The site on this target, a bacterial TNase-like domain-containing protein, mixes exposed hydrophobic side chains with charged ones, many of them lysines and arginines. A binder has to cover the greasy patches without burying the neighbouring charges unpaired.

Target sequence: MMLSYTYKAKVLRVVDGDTIDLEIDLGFRQFGKHRCRLHGIDTPETYGVKKDSVEYKAGWAAKDAVLKWLDQWALIEGEVGRCWEVLIRSHDGGYPRAGKYGRWIVEVYPYIQSDPKKKLSRKEVLNDNRSLNDYLVEAGHAVRKEY

Starting design, a helical minibinder of 87 residues: SVLEDFLEEQDEDVRERFEDIAEDIIESYQEGKLSYGLVNYLLDFVPLELEDKVEVVRELLEEYGVEISEEVLEKIAEDYKEMMEIQ

Co-folded model of the target and the binder:
């Protein structure tokens, strides 16, 4: 039986197309900062490759697509810190499958608010929205991959 | 300036990409928002030490008329540094 949990998170940094840094709301006023891997997909690398290579350019295109995807869901509340909240669904929380990296493996969903005072149910988000993971494959930035 | 020195050292592809990102930031700012992720994206483009990265990004944002509080920028830089140290 595979454990899967849903968390609200703030995006801190897009590392590359399939890796993002999140501040995850763990409940009980506890927050964790984790480098997270997008479940089931692979994007081209931007690290350790030549800047004029096809792979480098494709990797930055995937990274840019993630940033634009996140920004389209931004809330207009003035200051920077609330524009990029997402809902994530974890797969096997990183133990013991994380190995030496300790990375969470996640699916990322938009945190949609038509009314900023309205709380979104997790079921509504998960059932009614395409994940970032699926978007990247459908847009041609990622390929499906088993880990 | 730090910004001018940085831009003179970059090839055309990097400068064009930097300008595209800056246009997105201006658009977001005109809509009354500024994306945390776009600031981090700019930090990734600047291949300098963190303090110099932050200065280049601050100058760029100011050039495009984007005002960001020092508190917010410092928090972004702290989070960036912390996450770089994990990997």
């Amino acid at each position: 039986m595979m454990l899967s949990y849903t968390y609200k998170a703030k995006v801190l940094r897009v590392v590359d197309g399939d890796t993002i840094d999140l501040e995850i709301d763990l409940g009980f006023r506890q927050f964790g900062k984790h480098r997270c891997r997008l479940h089931g997909i692979d994007t081209p690398e931007t690290y350790g490759v030549k800047k004029d290579s096809v792979e480098y350019k494709a990797g930055w295109a995937a990274k840019d697509a993630v940033l634009k995807w996140l920004d389209q869901w931004a809330l207009i509340e003035g200051e920077v810190g609330r524009c990029w909240e997402v809902l994530i669904r974890s797969h096997d929380g990183g133990y013991p499958r994380a190995g030496k990296y300790g990375r969470w493996i996640v699916e990322v969903y938009p945190y949609i608010q038509s009314d900023p005072k309205k709380k979104l149910s997790r079921k509504e988000v998960l059932n009614d929205n395409r994940s970032l993971n699926d978007y990247l494959v459908e847009a041609g930035h990622a390929v499906r991959k088993e880990y | 300036s730090v910004l001018e020195d940085f831009l003179e050292e970059q090839d055309e592809d990097v400068r064009e990409r930097f300008e595209d990102i800056a246009e997105d930031i201006i658009e977001s700012y005109q809509e009354g928002k500024l994306s945390y992720g776009l600031v981090n994206y700019l930090l990734d483009f600047v291949p300098l030490e963190l303090e110099d990265k932050v200065e280049v990004v601050r100058e760029l944002l100011e050039e495009y008329g984007v005002e960001i509080s020092e508190e917010v920028l410092e928090k972004i830089a702290e989070d960036y540094k912390e996450m770089m140290e994990i990997q």

At the outset, binder helix 3 lies against target L12, R13, W60 and L67, while helix 5 reaches target D21 and K33. Every structure and binding effect here is a model's prediction, not an experimental finding. Each variant is built on the template, the best design so far, and its swaps are kept only if it scores above that template. Swaps always refer to the binder.

## Variant 1: D44Y, E82Y

D44Y in helix 3 and E82Y in helix 5 together score below the template. Binder D44 forms salt bridges with target R13 and K63, and binder E82 with target K33. The double tyrosine has no reliable pose, plausibly because neutral rings cannot replace that charge pairing.

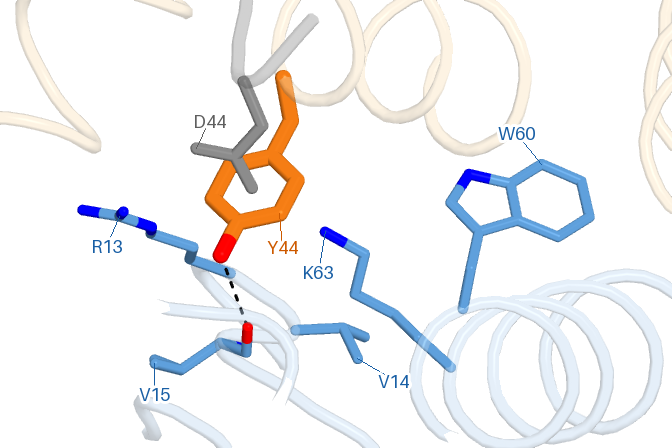
D44Y near target R13, W60 and K63, with the old side chain gray, the new one orange and target residues blue. Here and below, any dashes link polar atoms that lie close in one sampled model; the text counts only contacts that most of the models share.

## Variant 2: D79L

D79L, in helix 5, is predicted to destabilize the complex. The aspartate pairs with target K33, and with leucine the model cannot place the binder confidently. This lone swap suggests that the charge matters at this stage.

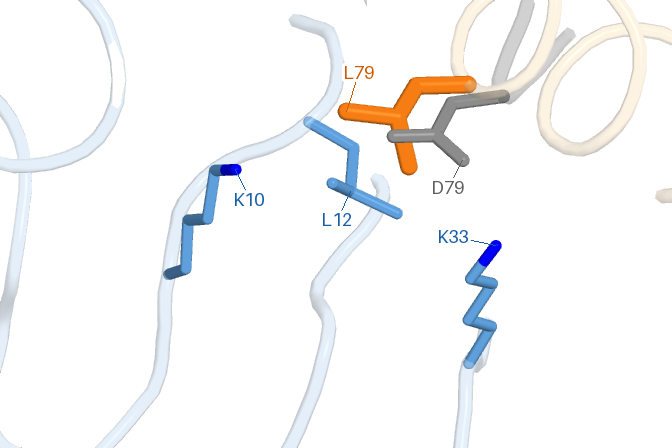
D79L laid onto the earlier design's pose, near target K10, L12 and K33.

## Variant 3: V72W

With V72W in helix 5, the score is essentially unchanged. Valine rests on target V80, whereas tryptophan finds no lasting partner. The binder shifts, bringing its I86 against target D21 and H34 but giving up contacts with target D71, L12 and R13. These changes may cancel.

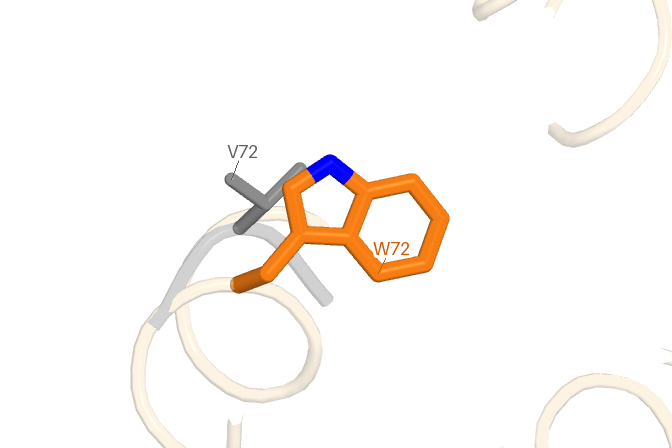
V72W with the old binder laid onto the new pose, and no target residue close enough to be drawn.

## Variant 4: L34H, D44Q

The loop swap L34H, combined with D44Q in helix 3, scores below the template. Binder L34 has no consistent contact to lose, but glutamine removes the charge facing target R13 and K63. That is the likelier cause, though the pose is uncertain and the swaps are not separated.

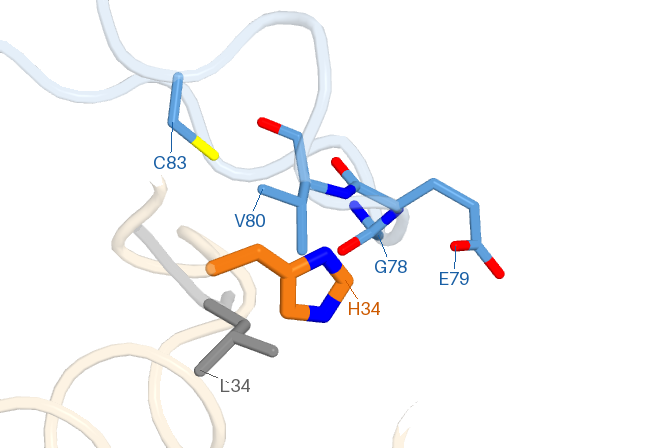
L34H laid onto the earlier design's pose, near target E79, V80 and C83.

## Variant 5: S35N

S35N, in the loop before helix 3, is predicted to stabilize the complex and becomes the template. Serine touches target W84, while asparagine lies against target R82. As the pose shifts, that arginine also gains a salt bridge from binder E31 and a backbone hydrogen bond with binder L34. This anchoring appears to outweigh lost contacts with target D71, L12 and R13, and the approach of binder D24 to the like-charged D71.

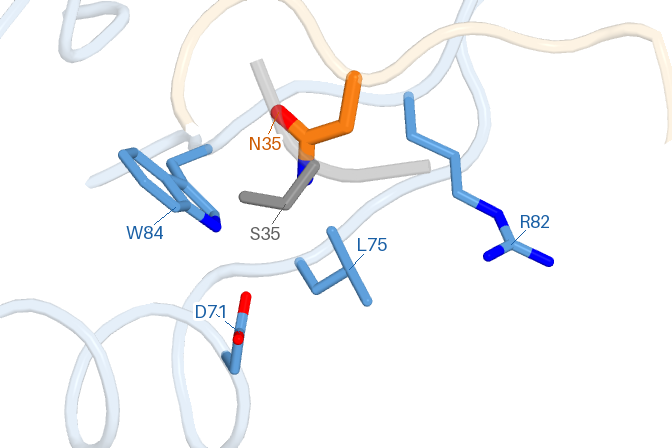
S35N near target D71, L75, R82 and W84.

## Variant 6: K33V, G37F, M83Q

Together, K33V in the loop, G37F in helix 3 and M83Q in helix 5 score below the template. Where glycine only grazes target W84, phenylalanine fills a broad patch including target V11, L12, L67 and W84, and binder Q83 still meets target L12. However, valine drops the salt bridge to target E77, binder E31 loses target R82, and binder N40 loses its hydrogen bond to the target L12 backbone. The extra packing may not repay these polar losses.

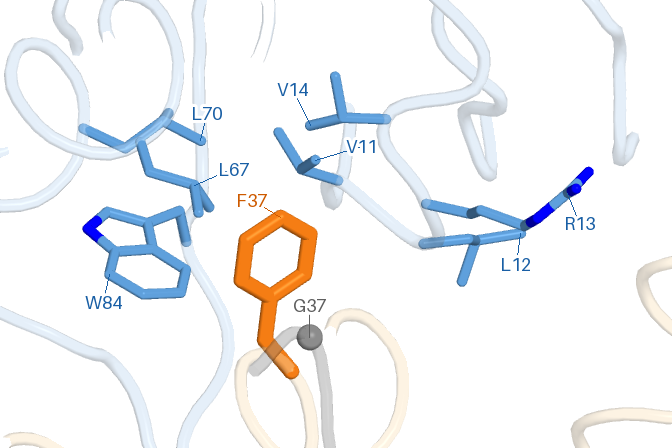
G37F among target V11, L12, V14, L67, L70 and W84.

## Variant 7: Q10N, E31W, M83W

Combining Q10N in a loop, E31W in helix 2 and M83W in helix 5 is predicted to destabilize the complex greatly. No dependable pose emerges. Binder Q10 has no regular target partner, so suspicion falls on the tryptophans: one removes the acid paired with target R82, and the other may crowd target L12, where methionine sits.

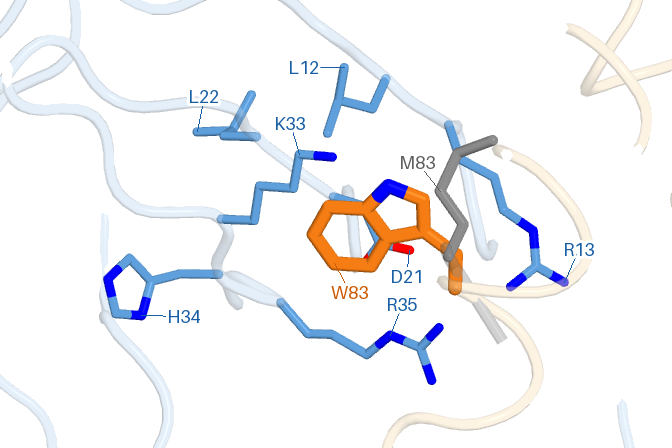
M83W near target L12, R13, D21 and R35.

## Variant 8: N35A

N35A, in the loop, scores below the template. Alanine hardly reaches target R82, and a new hydrogen bond from binder Y41 to target D64 does not compensate. Since asparagine also outscores serine, its greater reach toward the arginine probably helps.

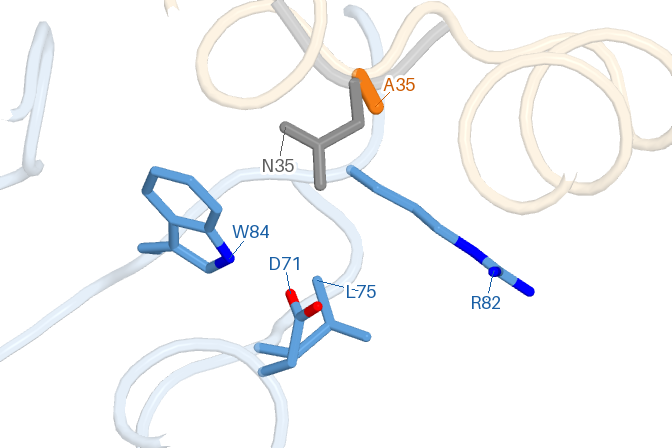
N35A near target D71, L75, R82 and W84.

## Variant 9: M84W

Swapping in M84W on helix 5 lowers the predicted stability of the complex. Methionine lies along target R13, and tryptophan leaves the pose unresolved. A large, rigid ring may be hard to fit there.

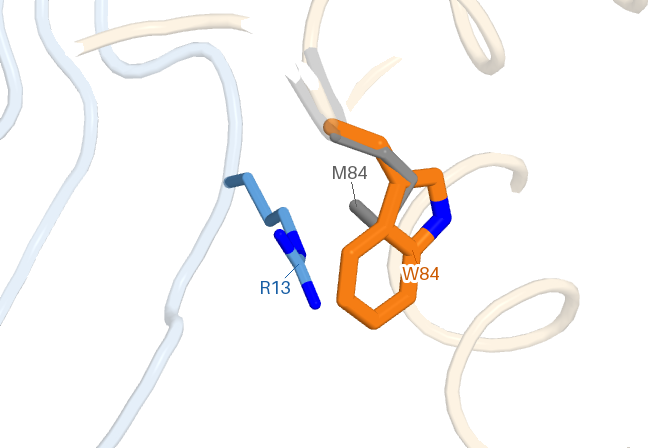
M84W beside target R13.

## Variant 10: K33W, G37P, I86M

K33W in the loop, G37P in helix 3 and I86M in the tail score far above the template, and all three are kept. Tryptophan trades lysine's salt bridge with target E77 for packing on target L75, while staying against target R82. Proline, well suited to a helix's first turn, covers target V11, L12 and W84, which glycine leaves largely untouched. Methionine retains isoleucine's contacts with target D21, H34 and R35 and adds target K33.

The pose also shifts, pairing binder R17 with target D64 and moving binder D24 away from target D71, although binder L34 loses its backbone hydrogen bond. Better packing and charge matching probably both contribute, but no single swap can take the credit.

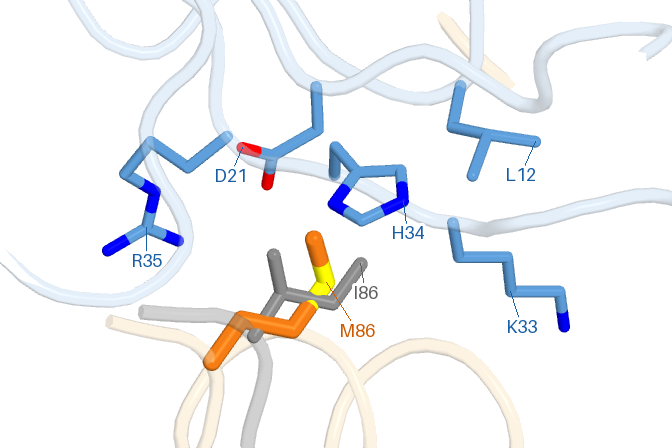
I86M near target D21, K33, H34 and R35.

## Variant 11: R17Y, E82M, M84K

R17Y in helix 2, with E82M and M84K in helix 5, scores far below the template. The swaps remove salt bridges to target D64 and K33 and replace the methionine beside target R13 with a positive charge. Any of these could explain why the binder has no settled placement.

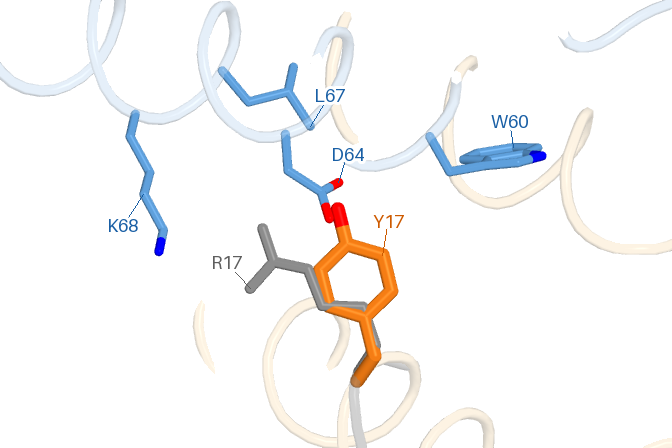
R17Y laid onto the earlier design's pose, near target W60, D64, L67 and K68.

## Variant 12: R17L, E82R

For R17L in helix 2 plus E82R in helix 5, the model predicts a large destabilization. Leucine cannot pair with target D64, and arginine puts a like charge where glutamate meets target K33. The pose is again unreliable, suggesting that at least one of these bridges matters.

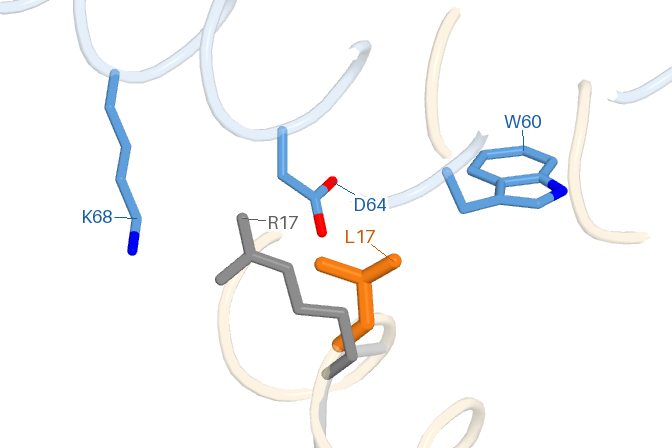
R17L laid onto the earlier design's pose, near target W60, D64 and K68.

## Variant 13: Y36Q, M83L

Y36Q in helix 3 and M83L in helix 5 score above the template and are carried forward. Tyrosine only brushes target L12, and glutamine similarly skims target K10 and L12. Leucine keeps methionine's packing on target L12 and R13 and its backbone hydrogen bond to target R35, and adds target D21. It may fit more snugly, but binder N35 and P37 each lose a contact, so the contacts only partly explain the gain.

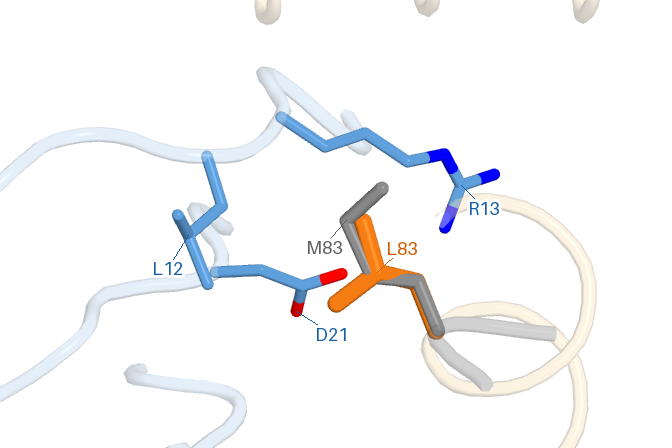
M83L against target L12, R13 and D21.

## Variant 14: N40S, Y41F, D44E

Three conservative swaps in helix 3, N40S, Y41F and D44E, score far below the template. Serine may be too short for asparagine's hydrogen bond to the target L12 backbone, phenylalanine lacks the hydroxyl that bonds to target D64, and glutamate lengthens the acid paired with target R13. With no trustworthy pose the cause stays open, but this face seems to need precise geometry.

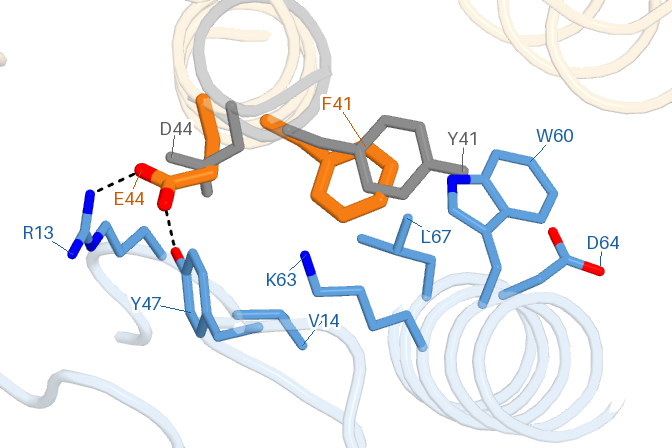
Y41F and D44E near target R13, W60, K63, D64 and L67.

## Variant 15: P37M, Y41R, Q87W

P37M and Y41R in helix 3, with Q87W at the C-terminus, are predicted to destabilize the complex severely. The pose becomes uncertain. Proline's fit against target V11 and W84 is given up, and a positive charge replaces the ring lying on target W60, K63 and L67. Binder Q87 bonds to target R103 through the backbone, so its swap is harder to interpret.

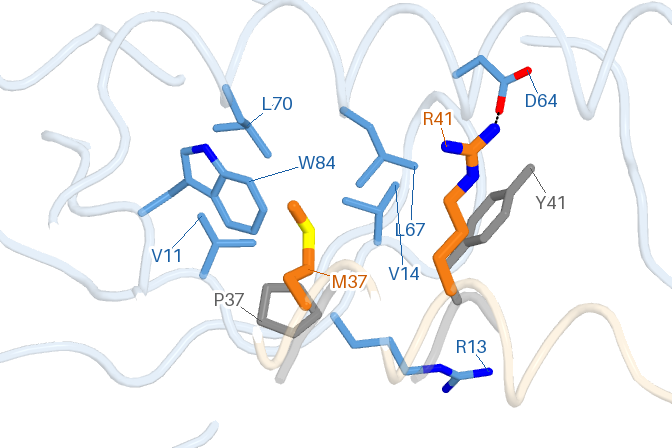
P37M and Y41R near target V11, D64, L67 and W84.

## Variant 16: F45L

F45L, in helix 3, scores level with the template, so phenylalanine stays. Both side chains rest on target W60, which suggests that this contact does not require an aromatic ring.

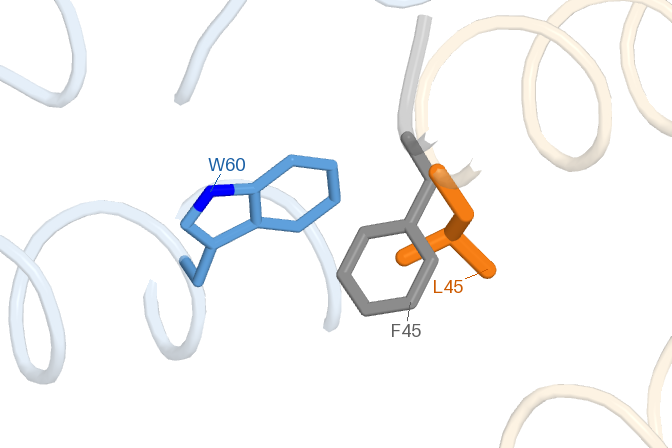
F45L against target W60.

## Variant 17: M84E

M84E, in helix 5, leaves predicted stability about the same and is not kept. Methionine's packing on target R13 gives way to glancing contacts with target R13 and R35, with no salt bridge. Binder R17 also nears the like-charged target K68. An acid placed near arginines brings no evident gain here.

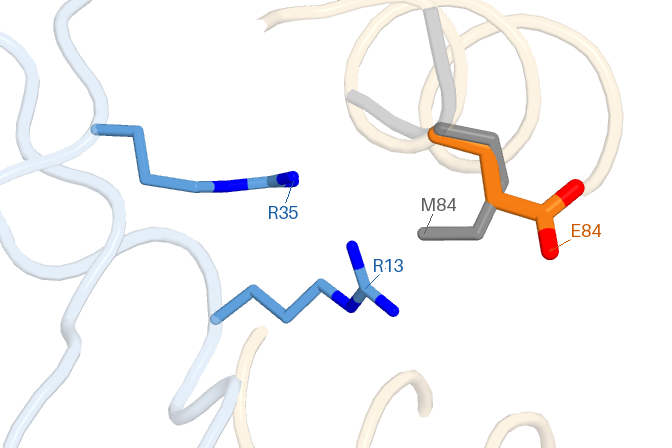
M84E near target R13 and R35.

## What the predictions favor

The best design is variant 13. It carries K33W, S35N, Y36Q, G37P, M83L and I86M, has a confidently modelled interface, and scores far above the start.

Final sequence: SVLEDFLEEQDEDVRERFEDIAEDIIESYQEGWLNQPLVNYLLDFVPLELEDKVEVVRELLEEYGVEISEEVLEKIAEDYKELMEMQ

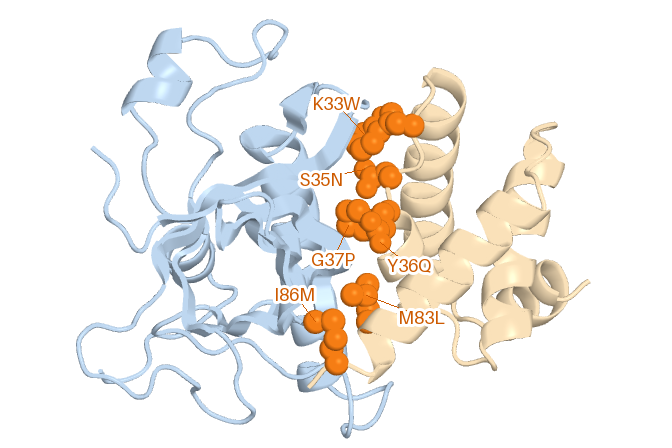
The final complex, with the target pale blue, the binder pale orange and side chains that differ from the start as orange spheres.

The predictions favor hydrophobic cover in three places. Binder W33, P37 and L38 sit around target W84; binder Y41 and either phenylalanine or leucine at 45 cover target W60; and binder L83 and M86 lie on the strands around target D21. Polar side chains complete the fit, with binder N40 bonding to the target L12 backbone and asparagine preferred over serine or alanine at binder position 35.

They also favor keeping matched charges: binder R17 with target D64, and binder E31, D44 and E82 with target R82, R13 and K33, respectively. These were changed only in combinations, so their individual worth is uncertain. The changes to avoid are replacing those charges or binder D79 with neutral or opposite ones, putting tryptophan at binder 84 and possibly 83, and adding packing at the expense of the surrounding polar contacts.